Student: A phenylalanine on a loop is the only aromatic residue in this site on a bacterial DUF1653 domain-containing protein. What does a nanobody need to fit there?

The target sequence is MDRDLRPGDIVRNFKRETVHPDSDLYLYQIIAFATHSETNEKLVIYQALYRPFGVWARPYDMFMSEVDREKYPEISQRYRFEKIEN

The starting nanobody is QVQLVESGGALVQPGGSLRLSCAASGFTSSIVEMRWYRQAPGKEREWVAAILLVSGIPTYEDSVKGRFTISRDDARNTVYLQMNSLKPEDTAVYYCAAKAIVGNSSSRVPTVKQHWGQGTQVTVSS

Backbone model:
């Protein structure tokens, strides 16, 4: 997983394919990359662009990972989170 | 129609302060980031400051850190640039820019588009 995501980038989660596209559901902004103080695991800190604008943390490798095709065979998006391009 | 309107530019003495405003209107989708740029005569436009509009997290170009503060109103449709300890080298036209999510039609992947204001003149002179 060598994609170049940076703070400020807007990403879509793959579950966005399951909702009406005229909403901000499953859109997030990357806030920062952090180090878990106890495990040293790299984390992605990101914020929902839909109410209530929750701030989330996820392990970097999981954030950057591909969609599980056995669990979600009808999802077309390759990665669990993909950058919204200009 | 989408519009960004800057205001607050003026002539000021070195060491003085100014507060710029940028009001956004006509956006039908979320504005996710707002930025200030500046352009001095004969120079390229340069980034000055940015704010992630939902989180409120600011960033600054090194030469303005500690002197300039970017902030937003609670409605997230106006940003401000508080400029303190102004120097002649801060003289420029200051532009507001906004990044917004676009293209949420039923079959399209959304994109991010940057929109520009028309600028406000700041002059720092003895």
């Amino acid at each position: 997983m060598d994609r170049d995501l940076r703070p400020g980038d807007i990403v879509r989660n793959f579950k966005r394919e399951t909702v009406h596209p005229d909403s901000d559901l499953y859109l997030y902004q990357i806030i920062a990359f952090a180090t878990h103080s106890e495990t040293n695991e790299k984390l992605v800190i990101y914020q929902a662009l839909y109410r209530p604008f929750g701030v989330w943390a996820r392990p970097y490798d999981m954030f950057m990972s591909e969609v599980d095709r056995e669990k979600y065979p009808e999802i077309s998006q390759r990665y669990r989170f993909e950058k919204i391009e200009n | 129609q989408v519009q960004l309107v800057e205001s607050g530019g003026a002539l000021v003495q070195p060491g003085g302060s100014l507060r710029l405003s940028c009001a956004a209107s006509g956006f039908t989708s979320s504005i996710v980031e707002m930025r200030w740029y500046r352009q001095a005569p004969g120079k390229e436009r340069e980034w000055v400051a940015a704010i992630l509009l939902v989180s409120g997290i600011p960033t600054y170009e090194d030469s303005v850190k500690g002197r300039f503060t970017i902030s937003r109103d609670d409605a997230r449709n106006t940003v401000y640039l508080q400029m303190n300890s102004l120097k002649p080298e801060d003289t420029a036209v200051y532009y507001c820019a906004a990044k917004a999510i676009v293209g949420n039609s039923s079959s399209r992947v959304p994109t991010v588009k940057q929109h520009w204001g028309q600028g406000t003149q700041v002059t720092v002179s003895s």

Tutor: We can compare variants, though all structures and outcomes here are computed, not measured. Numbering runs sequentially along each chain, without an antibody scheme.

Student: What does L52M+V54P+N104S do to the nanobody?

Tutor: In CDR2, L52 rests on target G8 and Q29, and V54 on Q47, L49 and F53. In CDR3, N104 grazes target P21 and D22. Predicted affinity increases greatly, making this the incumbent, the design we build on. M52 adds target P7, P54 keeps Q47 and F53, and S104 has no stable partner. Proline may stiffen CDR2, but no replacement can be credited alone.

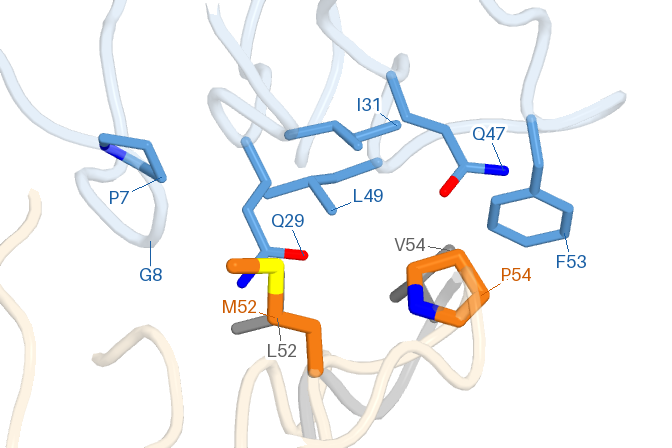
L52M+V54P near target G8, Q29, Q47 and F53, with old side chains gray, new ones orange and target residues blue. These views use one predicted model apiece and draw its polar contacts as dashes; the text counts only contacts that most of the models share.

Student: And T111R+V112L?

Tutor: Binder T111 brushes the target's last three residues, while V112 lies against I10 and I84 and pairs its backbone with that of E85. The variant ranks higher and becomes the incumbent. R111 stays peripheral, L112 keeps valine's contacts and adds N86, and binder P110 gains target R16. Leucine's reach may help, although arginine could contribute.

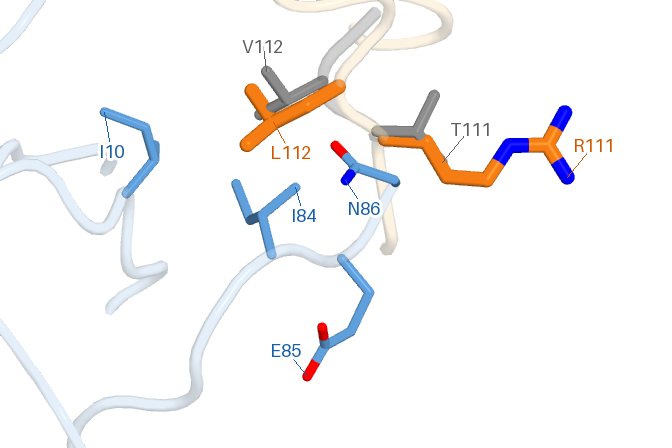
T111R+V112L beside target I10, I84, E85 and N86.

Student: What about I101T?

Tutor: Binder I101 sits against target L27. Predicted affinity decreases sharply. Threonine only skims D24, L27 and I84, and binder P110 loses L27 too. That target leucine seems to need a larger, nonpolar partner.

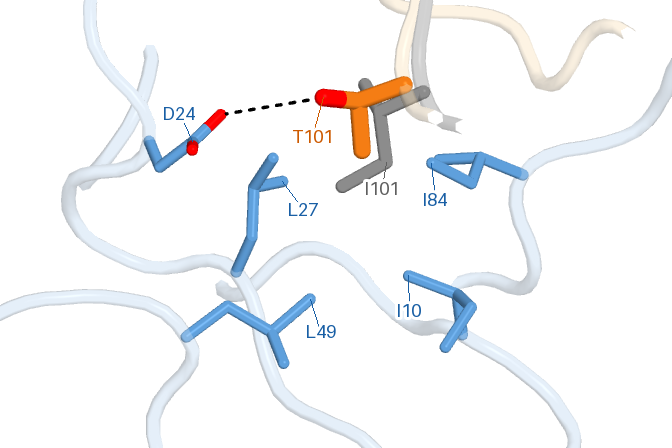
I101T near target D24, L27 and I84.

Student: How does L112E fare?

Tutor: It replaces the leucine touching target I10, I84 and N86, and comes out behind in the prediction. Glutamate retains I84 and the backbone bond to E85 but loses I10 and N86. A charge probably suits these isoleucines poorly.

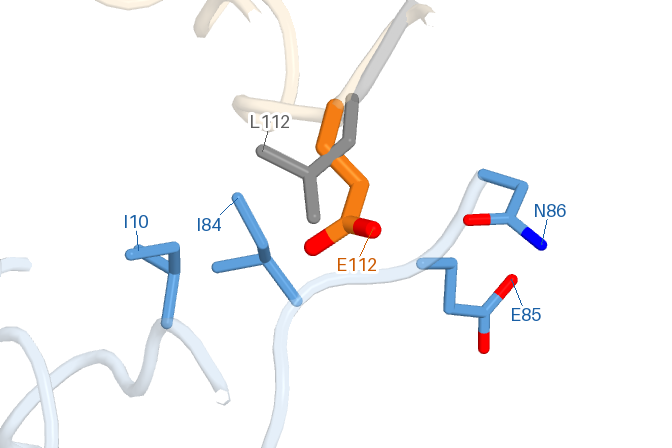
L112E beside target I10, I84, E85 and N86.

Student: What happens with S55D+I101P+R108E?

Tutor: The backbone of binder S55 hydrogen-bonds to target Q47, I101 covers L27, and R108 leans on E17 and bonds to its backbone. The combination is predicted to be severely damaging. No reliable binding arrangement emerges, so contacts cannot explain it. Glutamate might repel E17, or proline might distort CDR3.

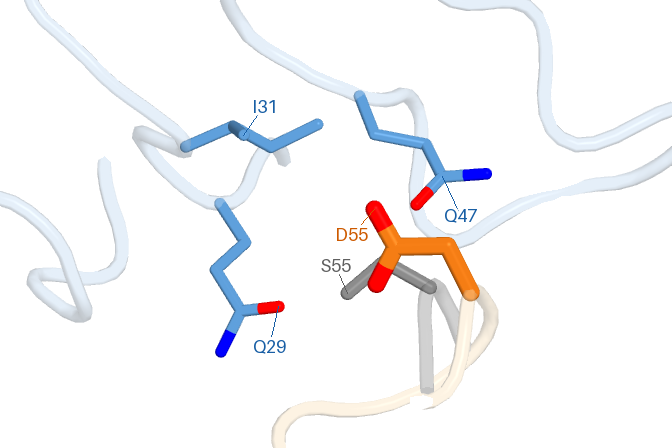
S55D near target Q29, I31 and Q47, with the variant superimposed on the incumbent's pose.

Student: And S105W+V109Q?

Tutor: Binder S105 meets target D22, and V109 meets R12. The pair is predicted to be tolerated, with essentially no change, and the incumbent stays. Q109 still meets R12, while W105 only brushes P21 and D22, so its bulk apparently finds little to grip.

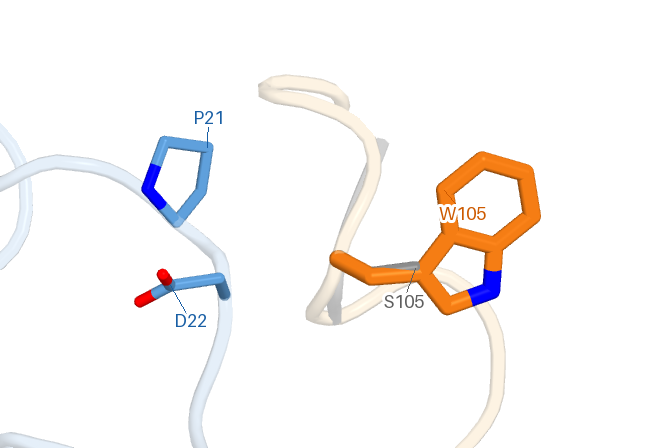
S105W beside target P21 and D22.

Student: What about L53Y+P54W+I57F?

Tutor: Binder L53 lightly touches target Q29 and L49, P54 rests on Q47 and F53, and I57 grazes I31. This variant ranks far lower. Y53 has no lasting contact, W54 meets L49 and F53, and F57 settles on I31. Hydrogen bonds from binder S30 to target D24 and from binder V32 to target Q29 disappear, suggesting that the rings together displace CDR1.

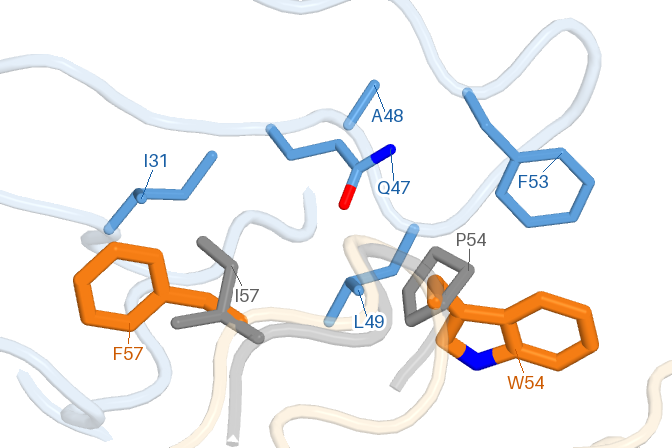
P54W+I57F near target I31, Q47, L49 and F53.

Student: What does S30Y do?

Tutor: It replaces the CDR1 serine bonded to target D24, and predicted affinity decreases greatly. Tyrosine lies against F53 instead, while binder V109 loses target R12 and P110 loses R16 and L27. The small hydroxyl side chain may help position the whole binder.

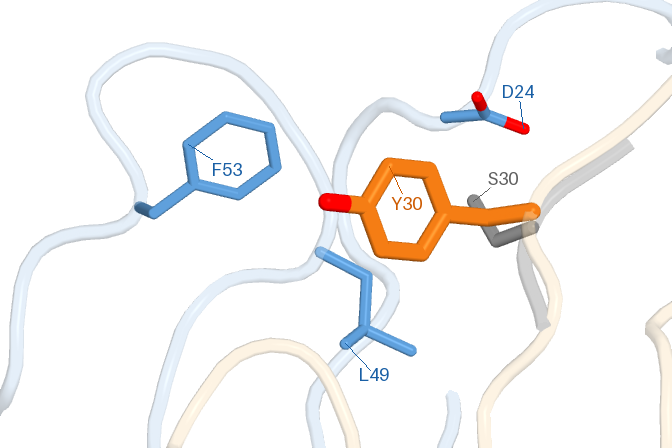
S30Y near target D24, L49 and F53.

Student: And M52F+I57R+S105F?

Tutor: Binder M52 contacts target P7, G8 and Q29, I57 skims I31, and S105 touches D22. The variant comes out far behind in the prediction. There is no trustworthy placement from which to read a cause, though a rigid ring might fit badly against G8.

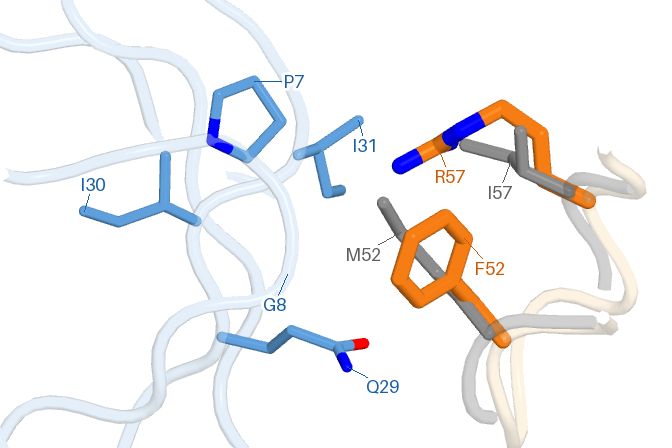
M52F+I57R near target G8, Q29 and I31, with the variant overlaid on the incumbent's pose.

Student: What about M52L alone?

Tutor: This restores the starting residue where methionine touches target P7, G8 and Q29. It is predicted to be advantageous and gives the new incumbent. Leucine keeps only G8 and Q29, so its shape or lower flexibility may matter more than reach. The first variant's gain therefore probably came from V54P, N104S or both.

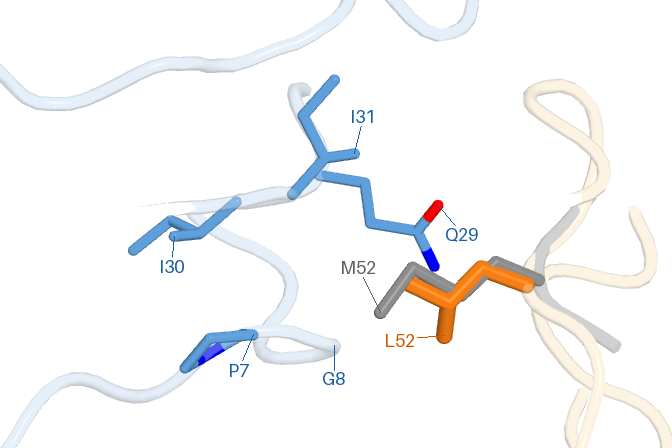
M52L beside target P7, G8 and Q29.

Student: How does P110W+L112H compare?

Tutor: Binder P110 nestles among target R16, L27 and I84, and L112 against I10, I84 and N86. The pair ranks much lower. W110 trades L27 for P21 and D22, and H112 loses N86. The incumbent's hydrogen bonds from binder S104 to target R16 and D24, and from binder S107 to R16, also vanish. Tryptophan may push the loop out of place, but its effect is not isolated.

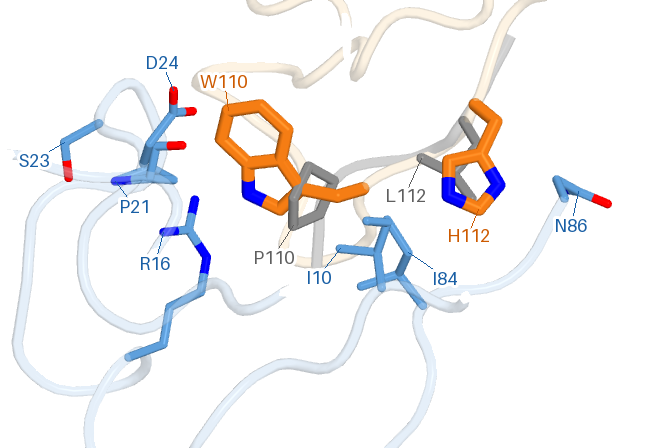
P110W+L112H near target I10, R16, P21, I84 and N86.

Student: And L52I+S106G?

Tutor: Binder L52 lies on target G8 and Q29, while S106 hardly reaches P21. Predicted affinity decreases steeply, and no dependable complex is available to show why. Isoleucine branches nearer the backbone and glycine loosens loops, so either could be responsible.

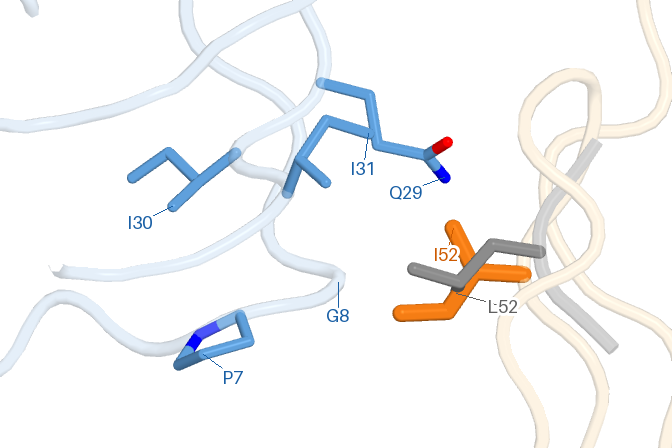
L52I beside target G8, Q29 and I31.

Student: What happens with S107F+P110H+R111N?

Tutor: Binder S107 bonds through its backbone to target R16, P110 contacts R16, L27 and I84, and R111 brushes the target's tail. These replacements are predicted to be very damaging. F107 finds E17, but H110 and N111 merely graze the tail. Binder S104 and R108 lose their bonds to R16, and S104 its bond to D24. As in the other variant lacking P110, CDR3 seems to lose its seating.

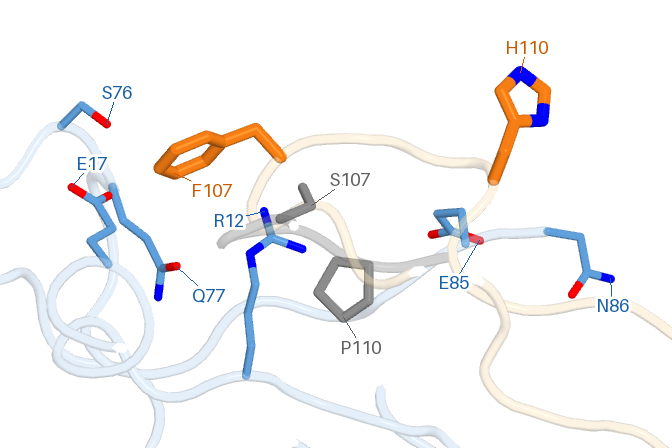
S107F+P110H near target R12, E17 and E85, with the old binder overlaid on the new pose.

Student: What about L112Y?

Tutor: Again the leucine starts against target I10, I84 and N86. Tyrosine ranks far lower. It keeps those contacts and the backbone bond, and even adds packing against E85, while binder R108 loses target E17. The contacts hardly explain so large a drop, though the ring may strain the fit.

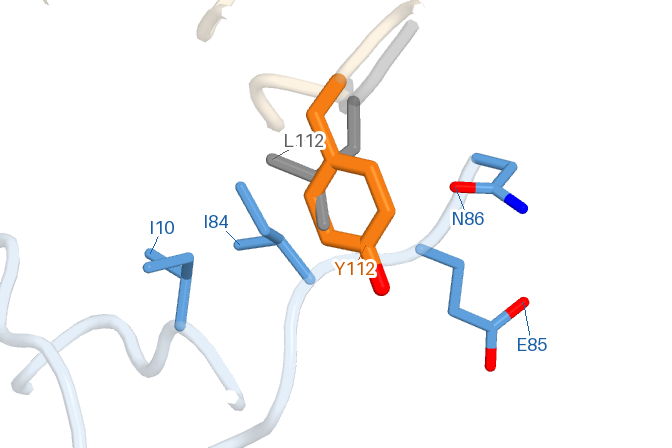
L112Y beside target I10, I84, E85 and N86.

Student: And L112H by itself?

Tutor: Replacing that leucine on target I10, I84 and N86 with histidine comes out behind in the prediction. H112 gains a hydrogen bond to N86 but loses I10. Binder S104 also loses its bond to target D24, and R108 its links to R16 and E17. The new polar bond apparently cannot repay those losses.

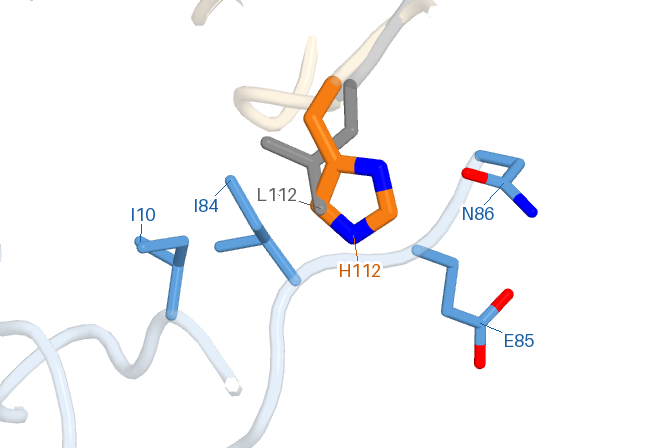
L112H beside target I10, I84, E85 and N86.

Student: What does S55A+S104G+R108G do?

Tutor: Binder S55 bonds to target Q47, S104 to R16 and D24, and R108 to R16 while touching E17. Predicted affinity decreases. A55 preserves the backbone bond to Q47, but both glycines make only glancing contacts, and binder P54, S107 and V109 lose interactions too. Two glycines may leave CDR3 too flexible.

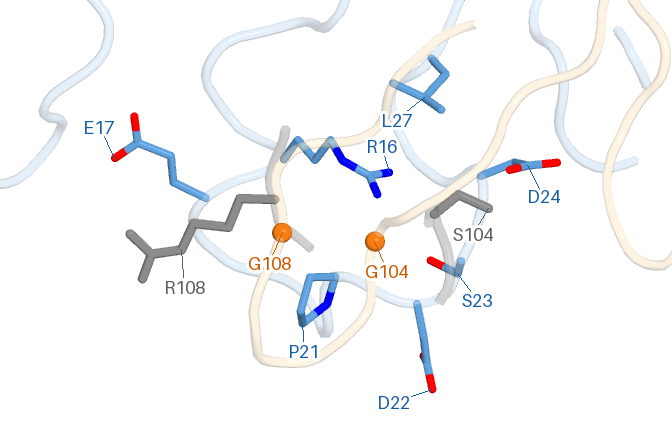
S104G+R108G near target R16, E17, P21 and D24.

Student: Which design ranks highest overall?

Tutor: The one carrying V54P+N104S+T111R+V112L, with leucine back at position 52. Its predicted affinity is far above that of the start, and its interface is modelled with confidence.

Its sequence is QVQLVESGGALVQPGGSLRLSCAASGFTSSIVEMRWYRQAPGKEREWVAAILLPSGIPTYEDSVKGRFTISRDDARNTVYLQMNSLKPEDTAVYYCAAKAIVGSSSSRVPRLKQHWGQGTQVTVSS

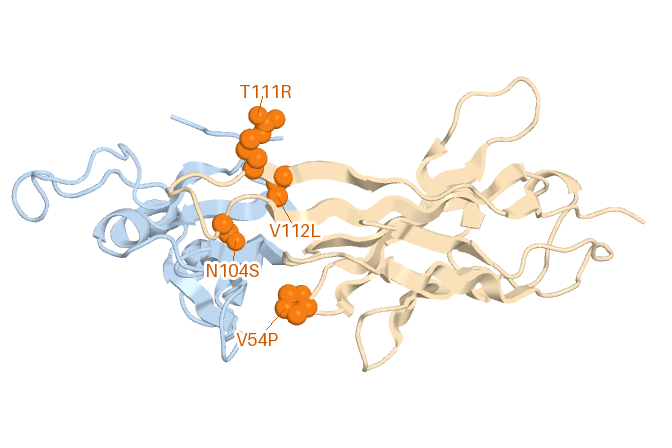
The final complex, with the target pale blue, the binder pale orange and the V54P+N104S+T111R+V112L side chains as orange spheres.

Student: So what does this target want from a binder?

Tutor: The predictions favor aliphatic side chains against its strands: binder L52 on target G8 and Q29, I101 on L27, and L112 on I10 and the nearby loop residue I84, with a backbone bond to E85. They favor small polar partners for target D24, namely S30 and probably S104. On evidence from combined replacements, they also favor P54 beside target Q47, P110 among R16, L27 and I84, and a CDR3 that offers the backbone of S104, S107 and R108 to target R16.

Binder positions 105 and 109 appear more permissive. The predictions argue against aromatic or acidic residues at 112, threonine at 101, tyrosine at 30 and, less certainly, rings crowded into CDR2, bulk at 110 or extra glycines in CDR3.